Biochemist: The target is a thioredoxin family protein from the Terrabacteria group.

Target sequence: MDVLLLTQNDCGFCTQAKELLARLSGEYGFSVSTLDLNSTGGQALAMCGGVLFPPGIFLDGEPFSYGRPSERKLRREIERRLRSVQGDAHAIP

Starting nanobody: QVQLVESGGGLVQPGRSLRLSCAASGYPFSAGYSAWYRQAPGKQRELVASIVLKNITNYADSVKGRFTISRDNGKNTVYLQMNSLKPEDTAVYYCNVLDDDYWGQGTQVTVSS

Predicted complex (target, then binder):
Amino acid sequence: MDVLLLTQNDCGFCTQAKELLARLSGEYGFSVSTLDLNSTGGQALAMCGGVLFPPGIFLDGEPFSYGRPSERKLRREIERRLRSVQGDAHAIP
Amino acid sequence: QVQLVESGGGLVQPGRSLRLSCAASGYPFSAGYSAWYRQAPGKQRELVASIVLKNITNYADSVKGRFTISRDNGKNTVYLQMNSLKPEDTAVYYCNVLDDDYWGQGTQVTVSS
């Protein structure tokens, strides 16, 4: 699972989202990329993804949320996606 | 660290085709943004094509209908198919994925009679 965070400077919710995703990345083992909202790519993602104000969170290239981050909503969706991928894995003795 | 390696450039005659590749490490293209830029001598770097989210593509007006951007997430590679090449397409081509700080070395494309 690949997470992209749209962020900008002097943004309290962006700081909260960055810290939350860092902790969840350590717990669940997904990747996180950050992109400045003011960059060419950041503006394109915000427009195409419907991000009205920072931060924006994208999961596997799909819009997930913008504005104030929700740990409960993030955990639920992360667990849902990871269970779908890992359901068939076998440990080899 | 993000690393980007462009390849597939060369010298070609007008009207011919080239396919550029960009391989990345440290950034999964499935994360939802990648782009091709070009810079001709004495000009500023300009956006050529981008893929946003799953499959929203954008093109500079000067290349619409001739160039196609695509992505292979399994190979973590982005492509630029360049058809009907013109002398004005001569430039160094760069791929880019994150902020302006992540650029590869570029690949030279020269279109000349």

Structural biologist: Every structure and outcome here comes from computational prediction of the binding interface, not from measurement.

Biochemist: Numbering each chain sequentially, the first trial puts threonine in place of Gly32 and serine in place of Tyr33, in the binder's CDR1. What happens?

Structural biologist: The pair is predicted to be strongly deleterious. Originally, Tyr33 rests against the target's helical Gly41 and Leu45, while Gly32 grazes Leu45 and Gly61. The variant has no reliable pose. Losing the ring or crowding the glycine's space could each be responsible.

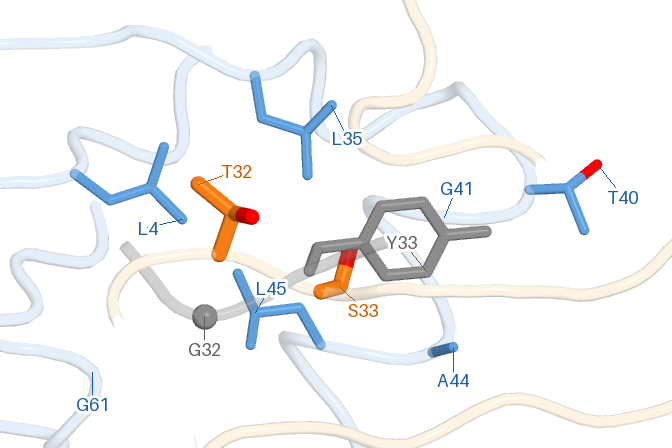
Threonine and serine in place of Gly32 and Tyr33 near target Gly41 and Leu45, with old side chains gray, new ones orange and target residues blue. In every panel, a dashed line is a polar contact in that particular model; a bond that most other predictions lack is treated as absent in the text.

Biochemist: What about serine in place of Pro28 in CDR1, with glutamate in place of Asp99 in CDR3?

Structural biologist: This comes out ahead in the prediction and becomes the running best. Pro28 only packs against target Asp2, whereas serine adds a hydrogen bond. Asp99 sits near the like charge of target Asp36, while the longer glutamate reaches Ser39 and Thr40, hydrogen bonding to Thr40's side chain and backbone. Either substitution, or both, could supply the gain.

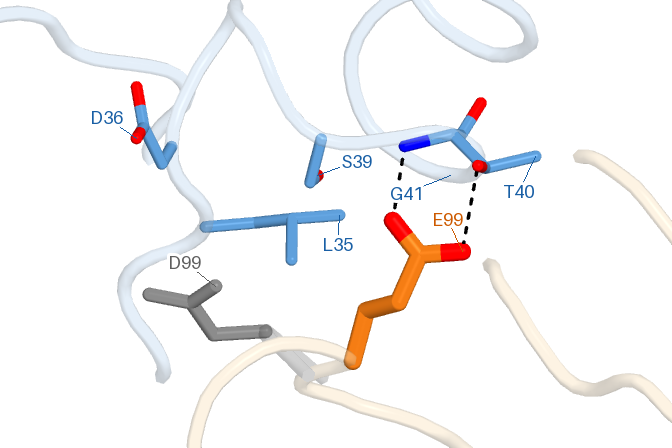
Glutamate in place of Asp99, with target Asp36, Ser39 and Thr40.

Biochemist: And valine in place of Ala31, in CDR1?

Structural biologist: It is expected to be a weaker binder. Alanine touches Leu4 on a target strand, and valine touches Asp2 as well. Binder Tyr33 picks up Leu45, but Tyr27 leaves target Ser33 and Glu99 loses both hydrogen bonds to Thr40. The extra bulk may shift how the binder sits.

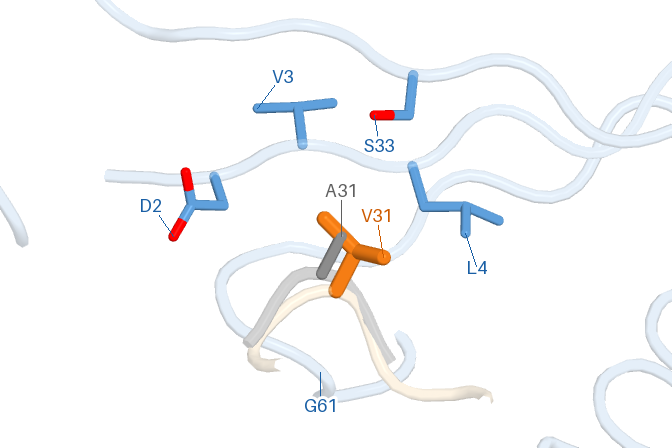
Valine in place of Ala31, with target Asp2, Leu4 and Ser33.

Biochemist: How does methionine in place of Leu53, in CDR2, fare?

Structural biologist: The calculation strongly favors it, making it the running best. Leucine contacts the target's Leu45, Cys48, Phe58, Gly61 and Pro63. Methionine keeps Cys48, Phe58 and Pro63, gives up the others and reaches Gly49. Its flexible, unbranched chain probably fits this hydrophobic patch between helix and strands more comfortably.

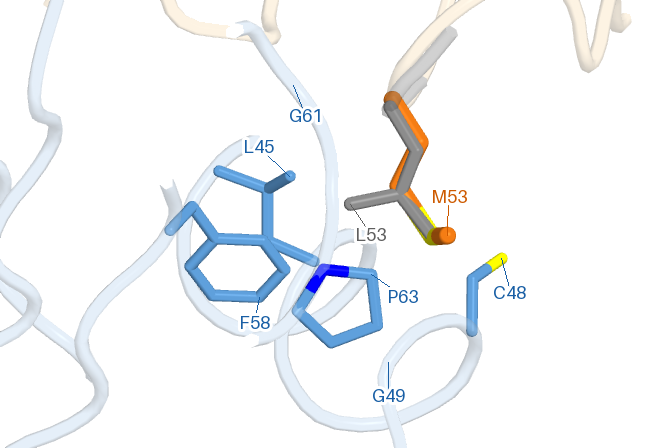
Methionine in place of Leu53, with target Cys48, Gly49, Phe58 and Pro63.

Biochemist: Next is aspartate in place of Leu98, in CDR3.

Structural biologist: That comes out behind in the prediction. Leucine only brushes the target's Thr34, Leu35 and Ser39. Aspartate brings a negative charge close to target Asp36, and the likely repulsion seems to outweigh a contact gained between binder Tyr33 and Leu45.

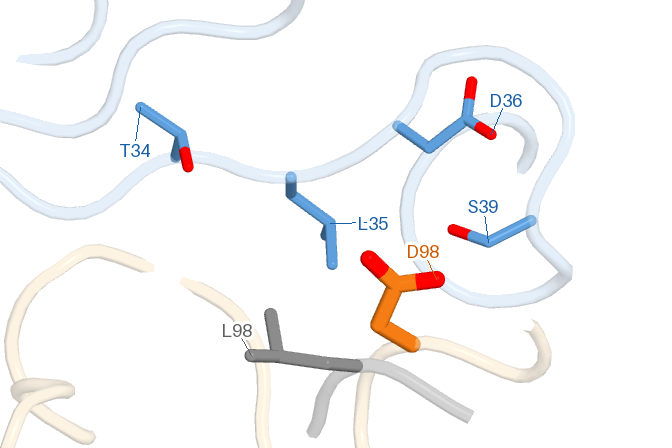
Aspartate in place of Leu98, with target Thr34, Leu35, Asp36 and Ser39.

Biochemist: What does valine in place of Ala31 do now that Met53 is present?

Structural biologist: It is again disfavored by the calculation. Valine adds target Asp2 to alanine's Leu4 contact, and binder Tyr33 gains Leu45. Nothing is visibly lost this time, so the contacts don't explain the result.

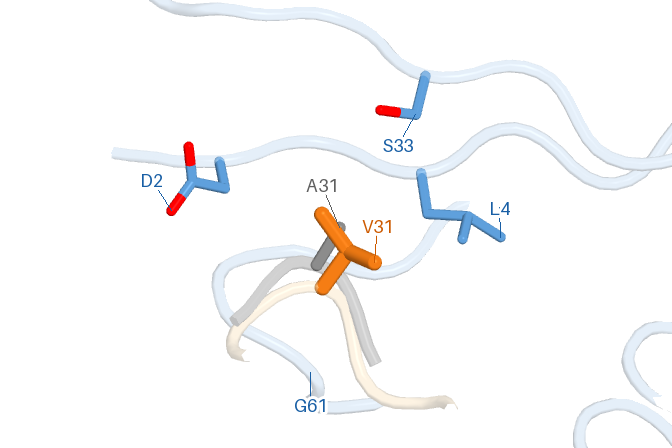
Valine in place of Ala31, with target Asp2, Leu4 and Gly61.

Biochemist: And arginine in place of the binder's Tyr33?

Structural biologist: A much weaker binder is expected. Tyrosine lies against target Gly41, and with arginine no dependable pose emerges. Glycine leaves a flat spot on the helix, which plausibly suits an aromatic ring better than a flexible, charged chain or the small serine tried earlier.

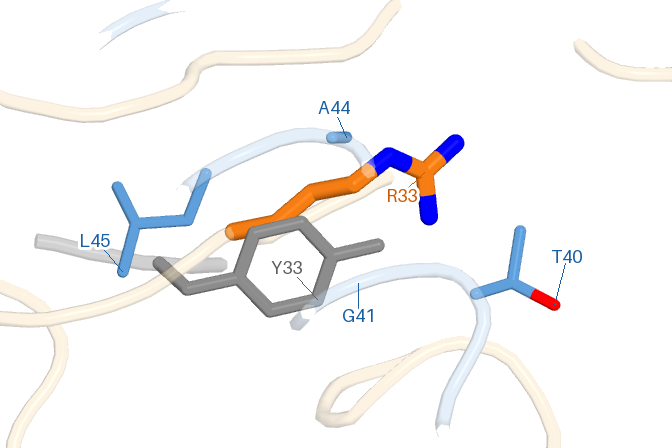
Arginine in place of Tyr33, with target Thr40, Gly41, Ala44 and Leu45.

Biochemist: Suppose the binder has lysine in place of Glu99.

Structural biologist: It falls far behind in the prediction. Glutamate's contacts with target Ser39 and Thr40 disappear, and lysine lies against Asp36 instead. Opposite charges might look attractive, but lysine cannot accept hydrogen bonds from Thr40 as a carboxylate can, which probably matters more.

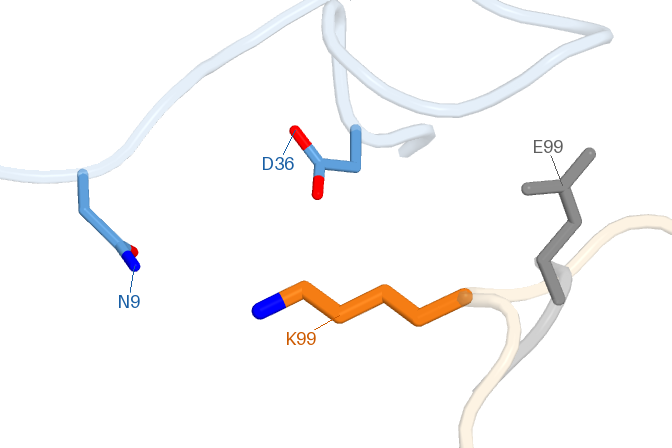
Lysine in place of Glu99, with target Asn9 and Asp36 and the old binder laid onto the new pose.

Biochemist: What about threonine in place of the binder's Ser28?

Structural biologist: That is predicted to be highly deleterious. Serine packs against and hydrogen bonds to target Asp2, while the threonine variant cannot be placed with confidence. The hydroxyl remains, so the added methyl may disturb its orientation or the loop's shape. Proline gives a pose here, so size alone is an unlikely explanation.

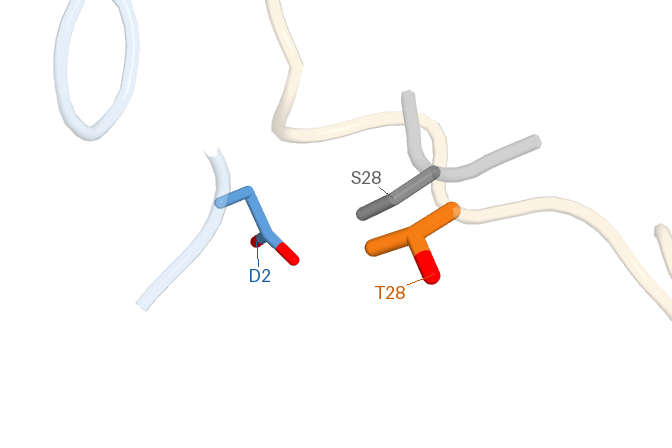
Threonine in place of Ser28, with target Asp2.

Biochemist: Now valine in place of Ala31, together with glycine in place of Asp100 in CDR3?

Structural biologist: The calculation heavily disfavors the combination. Beforehand, Ala31 touches target Leu4 and Asp100 lies near the like-charged Asp36; afterwards the pose is uncertain. Valine is already unfavorable alone, and glycine might loosen CDR3, offsetting any relief from repulsion.

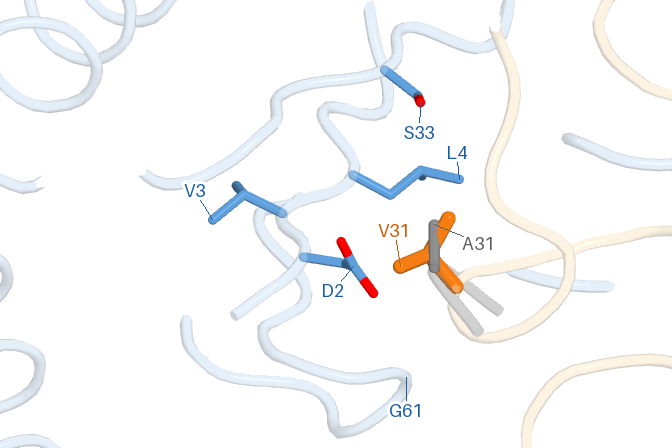
Valine in place of Ala31, with target Asp2, Val3 and Leu4.

Biochemist: How about valine in place of Ser30, in CDR1?

Structural biologist: The result is expected to be a far weaker binder. Serine hydrogen bonds to target Asp2, and its backbone pairs with that of Gly61. Valine has no hydroxyl and only skims Gly61. Binder Tyr27 also loses target Ser33, and Lys54 loses its packing and salt bridge with target Glu62, suggesting that this serine helps position both loops.

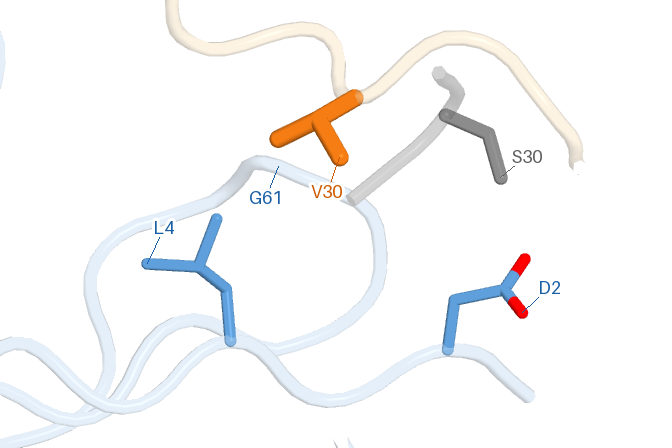
Valine in place of Ser30, with target Asp2, Leu4 and Gly61.

Biochemist: And serine in place of Val52, in CDR2?

Structural biologist: It comes out well behind in the prediction. Valine nestles against Ala44, Leu45 and Cys48 on the target helix, and serine yields no trustworthy pose. A small polar group presumably covers that nonpolar surface poorly.

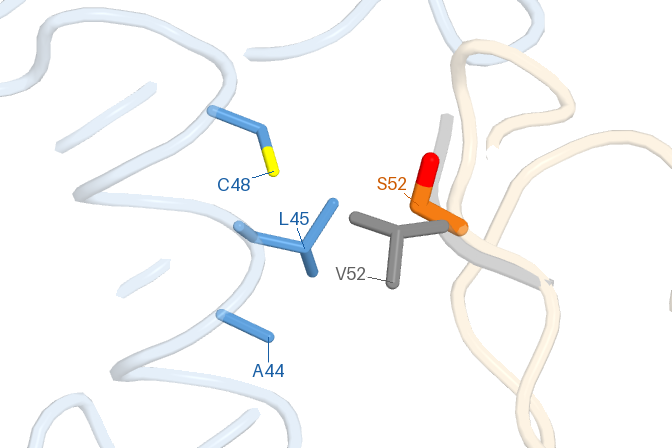
Serine in place of Val52, laid onto the earlier design's pose, with target Ala44, Leu45 and Cys48.

Biochemist: What if valine in place of Ala31 accompanies aspartate in place of Leu98?

Structural biologist: Together they are predicted to be severely deleterious. Alanine's contact with target Leu4 and leucine's light touch around Leu35 give way to an unsettled pose. Each substitution is unfavorable alone, and their costs appear to accumulate.

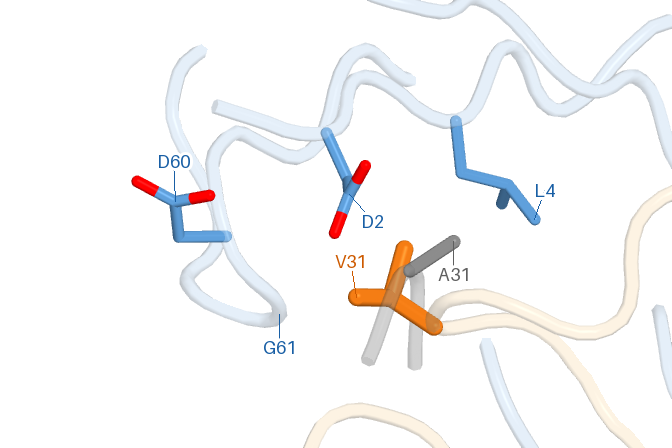
Valine in place of Ala31, with target Asp2, Leu4, Asp60 and Gly61.

Biochemist: And valine in place of Ala31 with alanine in place of Ser34, both in CDR1?

Structural biologist: This is strongly disfavored by the calculation. Valine again touches target Asp2 and Leu4, and binder Tyr33 gains Leu45, but Tyr27 loses target Ser33 and Lys54 stops packing against Glu62. Neither residue at binder position 34 steadily contacts the target, so any added harm is probably indirect.

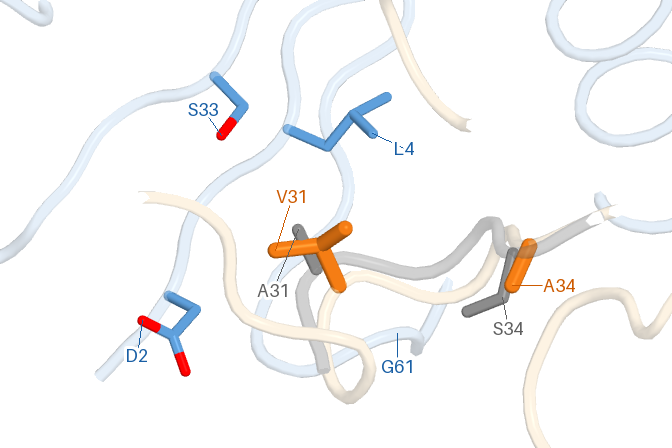
Valine and alanine in place of Ala31 and Ser34, with target Asp2, Leu4 and Ser33.

Biochemist: What comes of isoleucine in place of Val52?

Structural biologist: A weaker binder is expected, although isoleucine keeps the target's Ala44, Leu45 and Cys48. Binder Tyr33 gains Leu45, Leu98 meets target Ser33, and Lys54 hydrogen bonds to the backbone of target Asp60. However, Glu99 loses its bond to Thr40's side chain. The extra carbon may nudge the binder out of its preferred seat.

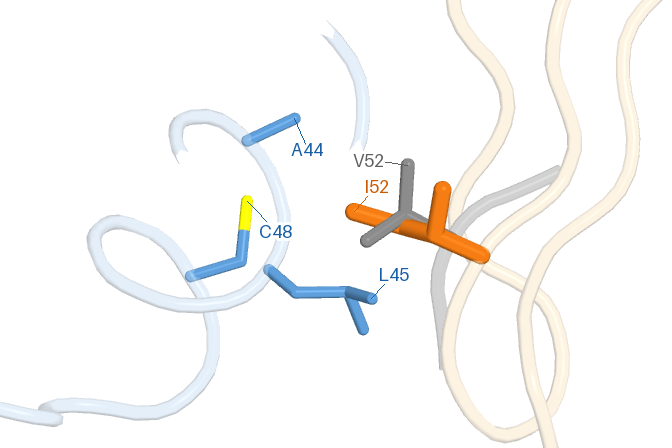
Isoleucine in place of Val52, with target Ala44, Leu45 and Cys48.

Biochemist: And aspartate in place of Asn55, in CDR2?

Structural biologist: It is predicted to be beneficial and becomes the running best. Neither side chain holds a steady target contact, so the effect seems indirect. In CDR1, Ser28 gains a backbone hydrogen bond to target Ser33, while Ala31 touches Asp2 and takes over from Ser30 the backbone pairing with Gly61.

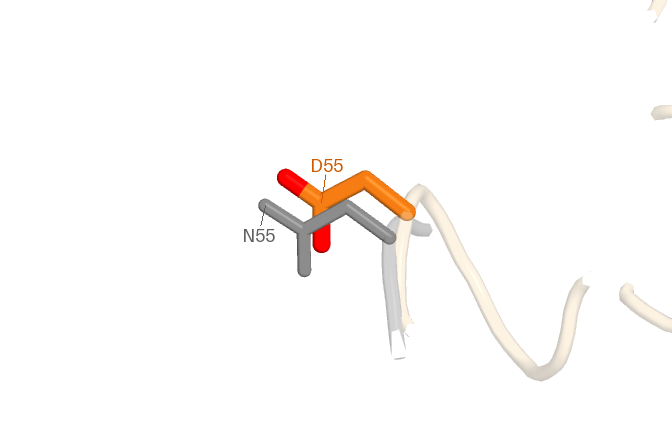
Aspartate in place of Asn55, with no target residue close enough to be drawn.

Biochemist: Which design is best overall?

Structural biologist: That one, carrying Ser28, Met53, Asp55 and Glu99. It comes out far ahead of the start in the prediction, with a confidently modelled interface.

Final sequence: QVQLVESGGGLVQPGRSLRLSCAASGYSFSAGYSAWYRQAPGKQRELVASIVMKDITNYADSVKGRFTISRDNGKNTVYLQMNSLKPEDTAVYYCNVLEDDYWGQGTQVTVSS

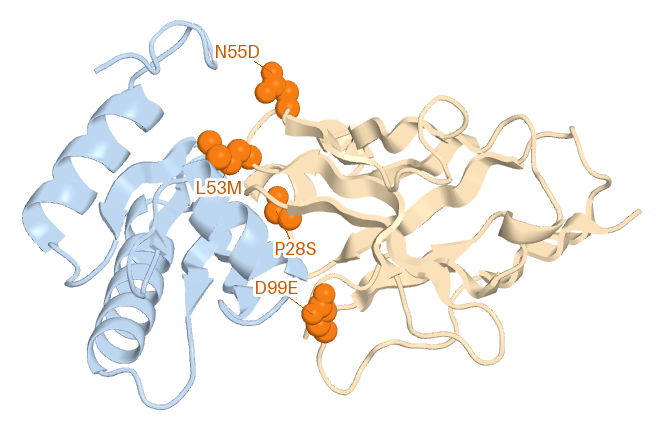
The whole final complex, with the target pale blue, the binder pale orange and side chains that differ from the start as orange spheres.

Biochemist: So what does this target want from a binder?

Structural biologist: The predictions favor a snug nonpolar center: binder Tyr33 over target Gly41 and Leu45, Val52 and Ile56 against the same helix, and flexible Met53 among Cys48, Phe58 and Pro63.

Around it, they favor small hydroxyls at binder positions 28 and 30 for target Asp2, alanine at 31 beside Leu4, and glutamate at 99 for Thr40. Lys54 pairs with target Glu62, and aspartate at 55 appears to help indirectly.

They disfavor beta-branched side chains at binder positions 28, 30 and 31, anything polar or larger than valine at 52 among those tried, arginine at 33, lysine at 99, and a negative charge at 98 beside target Asp36.